# Designing a nanobody against PqqD

The target is coenzyme PQQ synthesis protein D (PqqD) from Paenibacillus.

Target sequence: MASYIHKEKFEVLELDGESVILNADAFMVTTLNEVGSFCWSLLHEPCTIRQMIQTVQTHYAVEDESIEQDIEQFVTHLMDCGLIRHAS

Starting nanobody, numbered sequentially rather than by an antibody scheme: EVQLVESGGGLVQPGGSLRLSCAASGGTSSRIYMGWFRQAPGKEREFVAAILSPFNARAYADSVKGRFTISADNSKNTAYLQMNSLKPEDTAVYYCAKRTGGGYADWGQGTLVTVSS

In silico complex, binder last:
């Protein structure tokens, strides 16, 4: 099972549970709503997609399996933005 | 099979605004996982903005931050790119693309944006 972690310490601006993440090396800015910010915060430590799904389902009391695809796409998006990497 | 149709391009003066639309058809998901890219003559295609609607996760290239806003309308399966404070260097063909799996696999035909006085 692949695990993921923040690629490095990024500059993050937080307001009302939402986040703006600055990736100066990639010349990109990423914004996240409250749920996205929560998922982002889990990646301070190595985290698998399955662990993220379980944490989100528990925290928000959600049993809908559609969240699995959403989280998979979210993690892939963060990889493409240069914000996370595979943890070794 | 997903088909993407861009619209809203045109000729505009510096400082002006345009709104691009990318309507998706033929897909099975109401999730919007879309990006905008652009290609100026003689240059490689570059990333502009992306949106994943479930988390309202949006990413922007620094060159467009604060001027462009990406959004989505799930009921219309459409992503939008609001472009304000346009500059001559924004002149390009703008392509939308749908993220499927681990990358952008489905691409539109492009819409031309020309910023010139």
């Amino acid at each position: 099972m692949a695990s993921y972690i923040h690629k490095e310490k990024f500059e993050v601006l937080e307001l009302d549970g939402e986040s703006v993440i600055l990736n100066a090396d990639a010349f990109m800015v990423t914004t996240l709503n409250e749920v996205g910010s929560f998922c982002w915060s889990l990646l301070h430590e190595p985290c698998t997609i399955r662990q993220m799904i379980q944490t989100v389902q528990t925290h928000y009391a959600v049993e809908d399996e559609s969240i699995e695809q959403d989280i998979e796409q979210f993690v892939t998006h963060l990889m493409d933005c240069g914000l996370i990497r595979h943890a070794s | 099979e997903v088909q993407l149709v861009e619209s809203g391009g045109g000729l505009v003066q510096p400082g002006g605004s345009l709104r691009l639309s990318c309507a998706a058809s033929g897909g099975t998901s109401s999730r919007i996982y879309m990006g905008w890219f652009r290609q100026a003559p003689g240059k490689e295609r570059e990333f502009v903005a992306a949106i994943l609607s479930p988390f309202n996760a949006r990413a922007y290239a620094d060159s467009v931050k604060g001027r462009f806003t990406i959004s989505a309308d799930n009921s219309k399966n459409t992503a939008y790119l609001q472009m304000n404070s346009l500059k001559p260097e924004d002149t390009a063909v703008y392509y939308c693309a749908k993220r499927t799996g681990g990358g952008y696999a489905d691409w539109g035909q492009g819409t031309l944006v020309t910023v010139s006085s």

Every structure and outcome here is computed, and none is measured in a laboratory.

## Design 1: What does Y33->F do in the binder's CDR1?

Prediction: Computed binding is about the same, so the starting design remains the current lead. Tyrosine hydrogen-bonds to target D70 and packs against Q73, while phenylalanine packs against both. The hydroxyl appears dispensable if the ring stays.

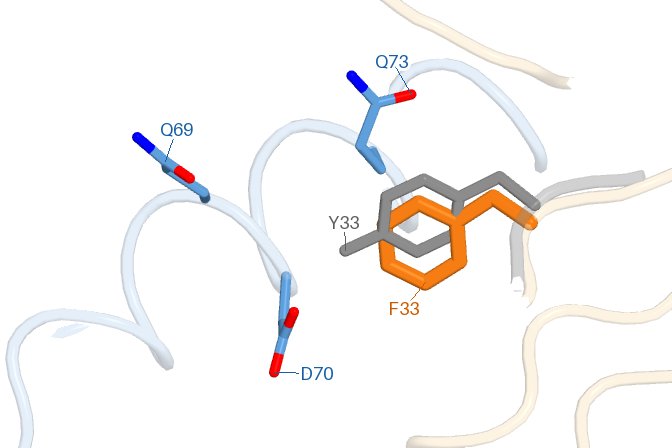
Y33->F beside target D70 and Q73, with the old side chain gray, the new one orange and target residues blue. These views use one predicted model apiece and draw its polar contacts as dashes; the text counts only contacts that most of the models share.

## Design 2: What follows from G101->R in CDR3?

Prediction: Computed binding goes down, and the change is dropped. Glycine's backbone hydrogen bond to target Q73 gives way to a salt bridge with E72, and binder R99 gains packing against target D80. The new charge pair may not repay the lost bond.

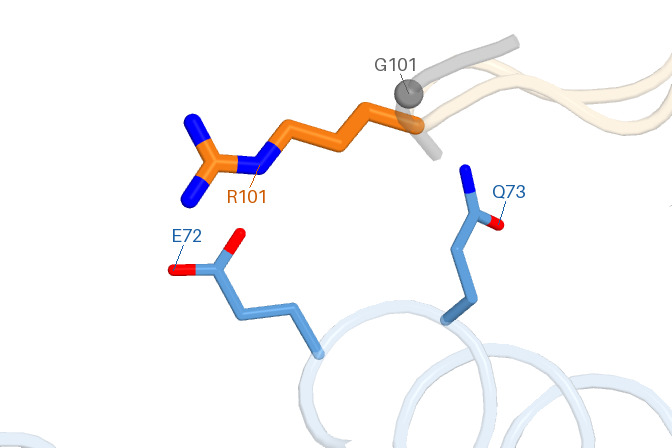
G101->R beside target E72 and Q73.

## Design 3: How do Y33->S, L52->K, N56->L and R99->W fare together?

Prediction: The modelled interaction gets far weaker, so none is kept. In the current lead, binder Y33, L52 and R99 all rest on Q73 in a target helix, and N56 lies against the target's loop residue N33. The variant has no reliable placement, and no single change can be blamed.

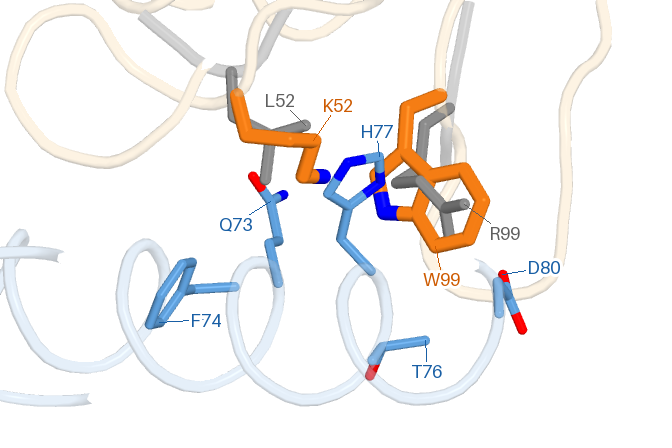
R99->W and L52->K near target Q73, H77 and D80.

## Design 4: What about Y33->R, L52->R, N56->H and R58->A?

Prediction: This design is predicted to bind far more weakly and is set aside. Its position on the target is uncertain. Long, charged side chains may be poor substitutes for the ring and leucine that pack against target Q73, though the changes are not separated.

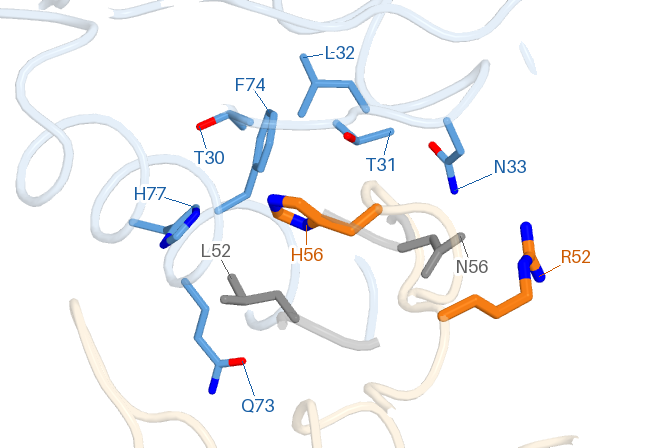
N56->H and L52->R near target N33, Q73 and H77.

## Design 5: What is the effect of A59->K in CDR2?

Prediction: Computed binding falls sharply, and alanine stays. It only grazes target M28, V29, T30, H77 and C81, where strand and helix meet. With lysine, no dependable complex emerges, which suggests too little room for a long, charged side chain.

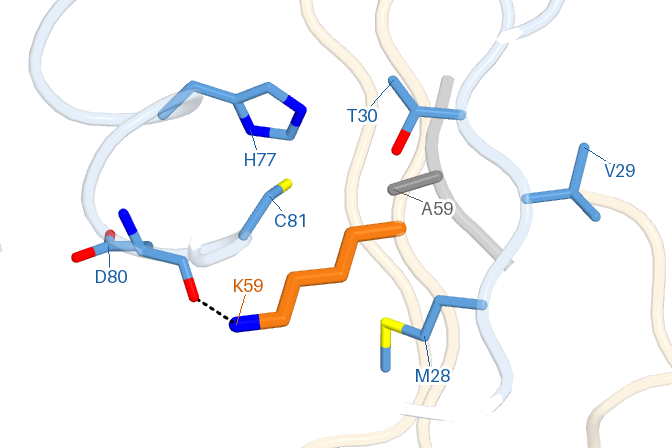
A59->K near target M28, T30, H77 and C81.

## Design 6: What does R58->I do in CDR2?

Prediction: The modelled interaction gets stronger, making this the current lead. Both residues form a backbone hydrogen bond with T31 in the target's strand. Isoleucine generally suits strands, but the unchanged contact does not explain the gain.

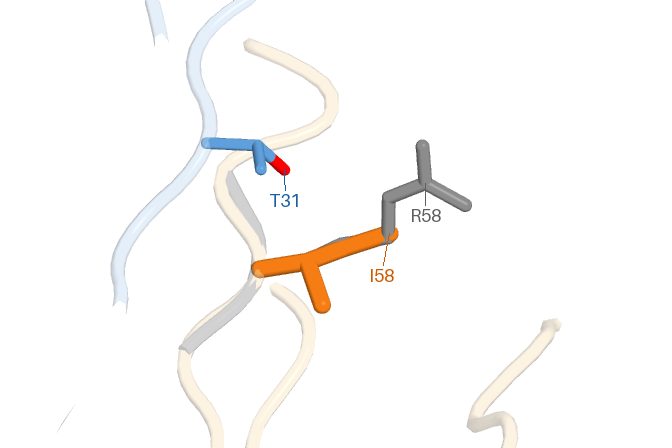
R58->I beside target T31.

## Design 7: How do R31->N in CDR1 and I58->V in CDR2 fare?

Prediction: Computed binding goes down, and neither is kept. Binder R31 hydrogen-bonds to target S66 and both packs and forms a salt bridge with D70. Asparagine offers only a hydrogen bond to D70. Valine preserves the backbone bond to target T31, so the loss may lie at binder position 31, though that is not isolated.

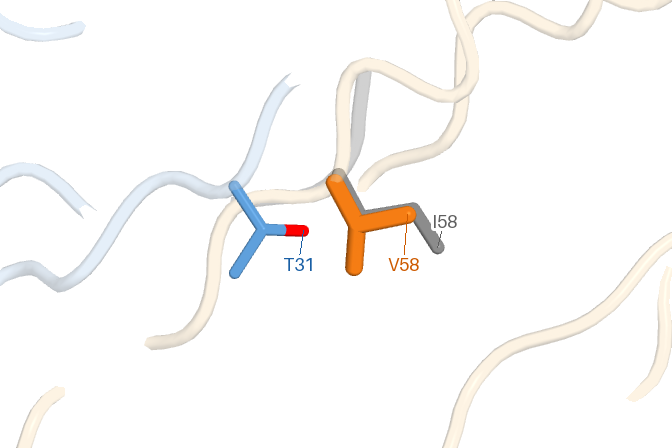
I58->V beside target T31.

## Design 8: What follows from Y104->R in CDR3?

Prediction: The design is expected to bind far more weakly, so tyrosine stays. It merely brushes target D80, and although arginine could pair with that acid, the complex cannot be placed reliably. So slight a contact does not account for the loss.

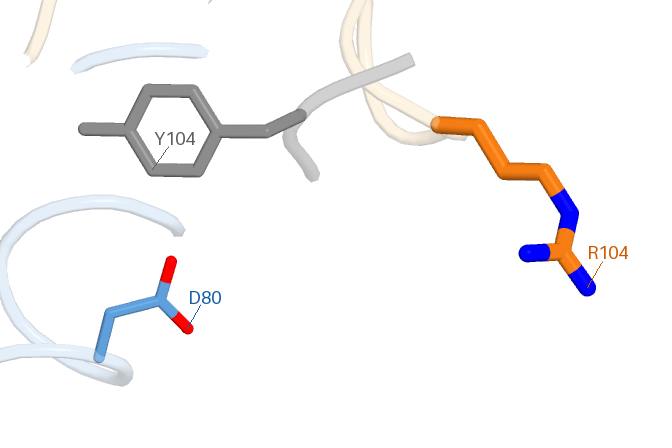
Y104->R near target D80, with the variant laid onto the earlier design's pose.

## Design 9: What does G101->R do now that binder position 58 is isoleucine?

Prediction: The modelled interaction gets weaker, and the current lead stands. Arginine again trades the backbone bond to target Q73 for a salt bridge with E72. Binder R99 also loses hydrogen bonds to target Q73 and T76 and packing against H77, suggesting that the loop shifts.

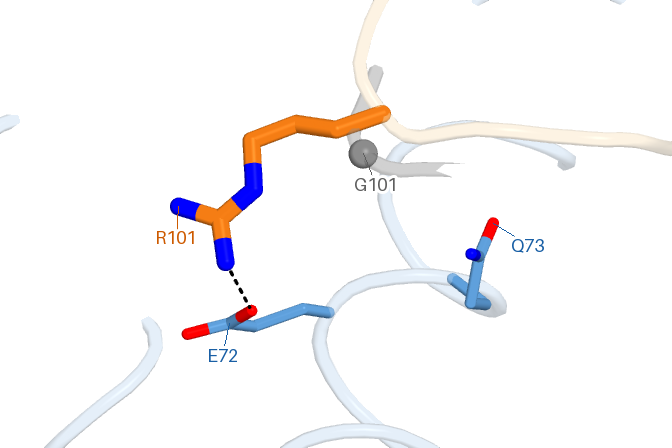
G101->R beside target E72 and Q73.

## Design 10: What about R31->K, L52->R, I58->L and R99->N?

Prediction: Computed binding drops steeply, and all are discarded. The changes replace the arginines paired with target D70 and D80 and put a charge where leucine packs against the helix. Any of these might contribute, but no trustworthy arrangement remains to inspect.

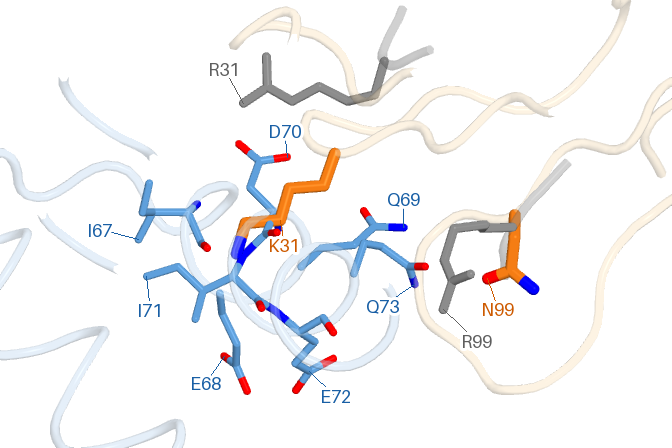
R99->N and R31->K near target D70 and Q73, with the variant laid onto the earlier design's pose.

## Design 11: How do P54->S and N56->D in CDR2 fare?

Prediction: The design is predicted to bind more tightly and becomes the current lead. Binder position 54 still packs against target D70, and 56 against N33. Binder Y33 gives up its bond to target D70, packs against T76 and H77, and hydrogen-bonds to the H77 backbone. Meanwhile, binder L52 loses contact with H77, and R99 loses its bond to Q73. Removing proline may let the binder settle differently, but neither change is tested alone.

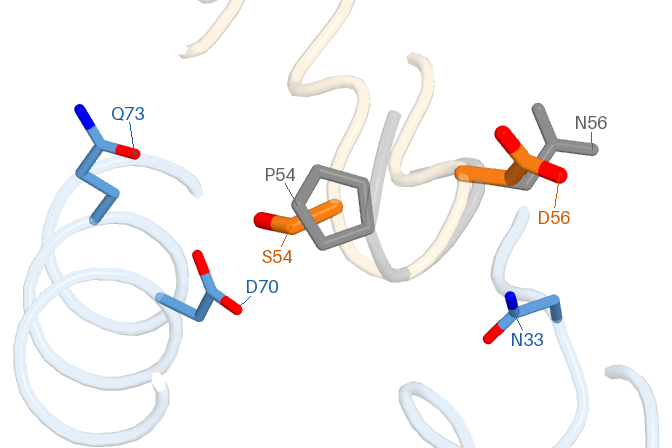
N56->D and P54->S beside target N33 and D70.

## Design 12: What is the effect of I58->K in CDR2?

Prediction: Computed binding goes up, and lysine joins the current lead. The backbone bond to target T31 persists, while binder F55 gains packing against target C39. The benefit may be indirect, since lysine itself adds no contact.

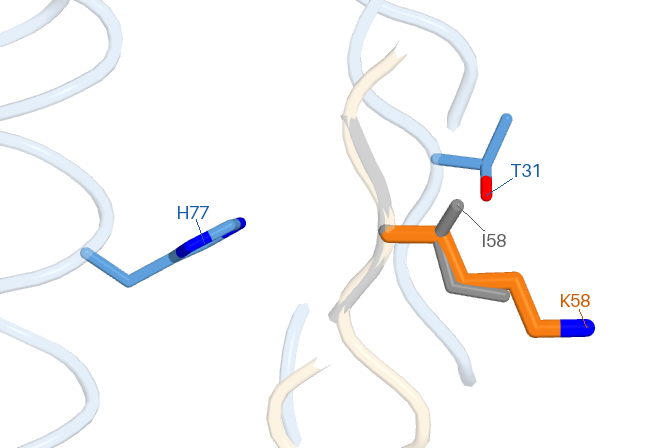
I58->K near target T31 and H77.

## Design 13: What follows from S29->Y, L52->F, S54->H and K58->Q?

Prediction: The modelled interaction becomes much weaker, so none carries forward. Binder S29 has no lasting target contact, but L52 packs against target Q73 and F74, and S54 hydrogen-bonds to D70. Rings at 52 and 54 might crowd the helix, although the variant's placement is too uncertain to tell.

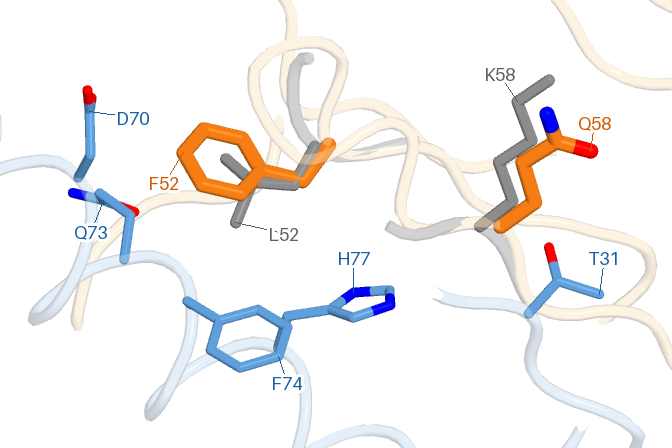
L52->F and K58->Q near target T31, Q73 and F74.

## Design 14: What about A57->L in CDR2 and R99->E in CDR3?

Prediction: Computed binding goes down by a large margin, and both are dropped. Alanine sits against target F74, where leucine may be too bulky. Glutamate puts a negative charge in place of the arginine paired with target D80. With no credible complex, either explanation remains possible.

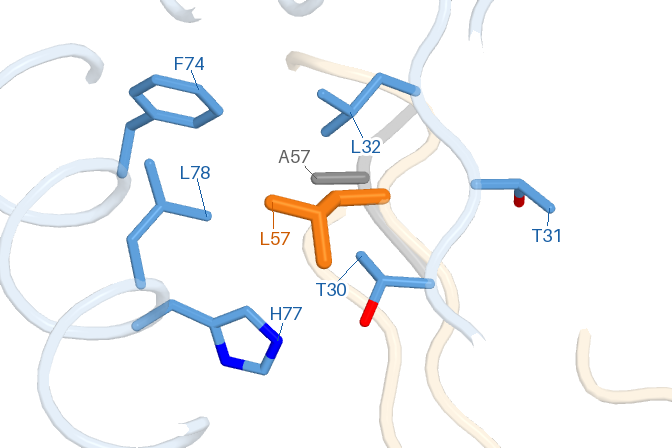
A57->L near target L32, F74 and H77.

## Design 15: How do S54->T, K58->M, R99->G and G103->D fare?

Prediction: This design is predicted to bind far more weakly, leaving the current lead in place. Threonine and methionine preserve the contacts with target D70 and T31. Glycine removes the salt bridge to target D80, and the new aspartate grazes that same acid, a plausible double cost. Binder Y33 and G102 gain hydrogen bonds to D80 and L52 regains H77, but Y33 loses its Q73 packing and H77 bond, and F55 leaves C39.

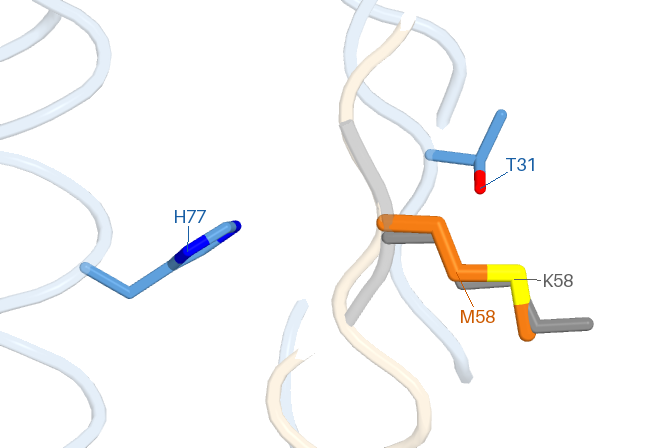
K58->M near target T31 and H77.

## Design 16: What do R31->S, Y33->F, K58->R and G101->R do together?

Prediction: The modelled interaction gets stronger, and all join the current lead. Serine exchanges a salt bridge with target D70 for a hydrogen bond to Q73. Phenylalanine still packs against Q73, T76 and H77, without the hydrogen bond, and R58 keeps the backbone bond to target T31. Binder R99 gains packing against target T76, while F55 loses I67 and one bond to N33.

Binder R101 pairs with target E72. Glycine here no longer has a steady contact to sacrifice, which may explain the contrast with designs 2 and 9, but no single change can take the credit.

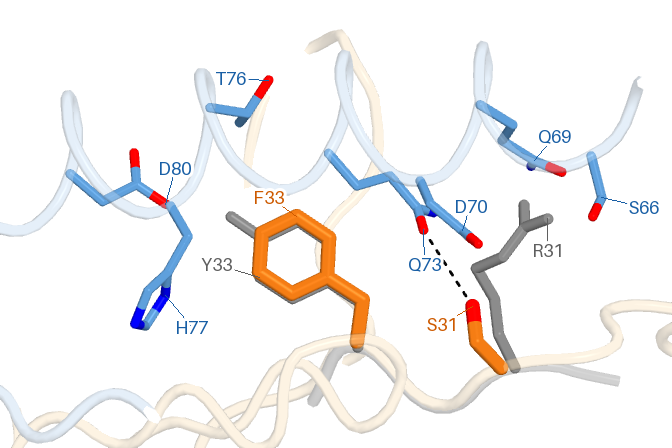
Y33->F and R31->S near target D70, Q73, T76 and H77.

## The final design

Design 16 is the best overall, with a confidently modelled interface and far stronger predicted binding than the start. It carries R31->S, Y33->F, P54->S, N56->D and G101->R, with position 58 back at arginine.

Final sequence: EVQLVESGGGLVQPGGSLRLSCAASGGTSSSIFMGWFRQAPGKEREFVAAILSSFDARAYADSVKGRFTISADNSKNTAYLQMNSLKPEDTAVYYCAKRTRGGYADWGQGTLVTVSS

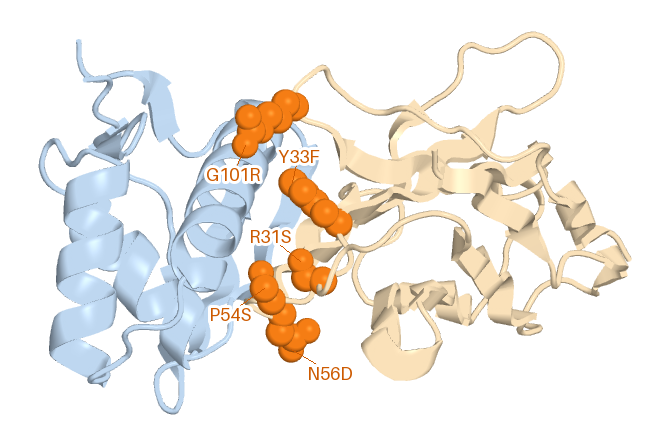
The final complex, with the target pale blue, the binder pale orange and side chains that differ from the start as orange spheres.

## What this target wants

The predictions favor backbone pairing between binder positions 58, 60 and 62 and target strand residues T31, V29 and F27, supported by framework F47 and K65. Position 58 accepts isoleucine, lysine or arginine.

Against the target's helices, they favor hydrophobic packing from an aromatic ring at binder 33, leucine at 52 and phenylalanine at 55. F55, never varied, reaches target V35, G36, C39, D70, I71 and F74. Small residues appear to suit binder 54, 57 and 59, and aspartate at 56 and serine at 31 fit in combination with other changes.

Arginine at binder 99 complements target D80, while arginine at 101 reaches E72 but is unfavorable as a lone change in the backgrounds tried. The clearest things to avoid are A59->K and Y104->R. Replacing L52 or R99 also looks risky, although both are only ever changed alongside other positions.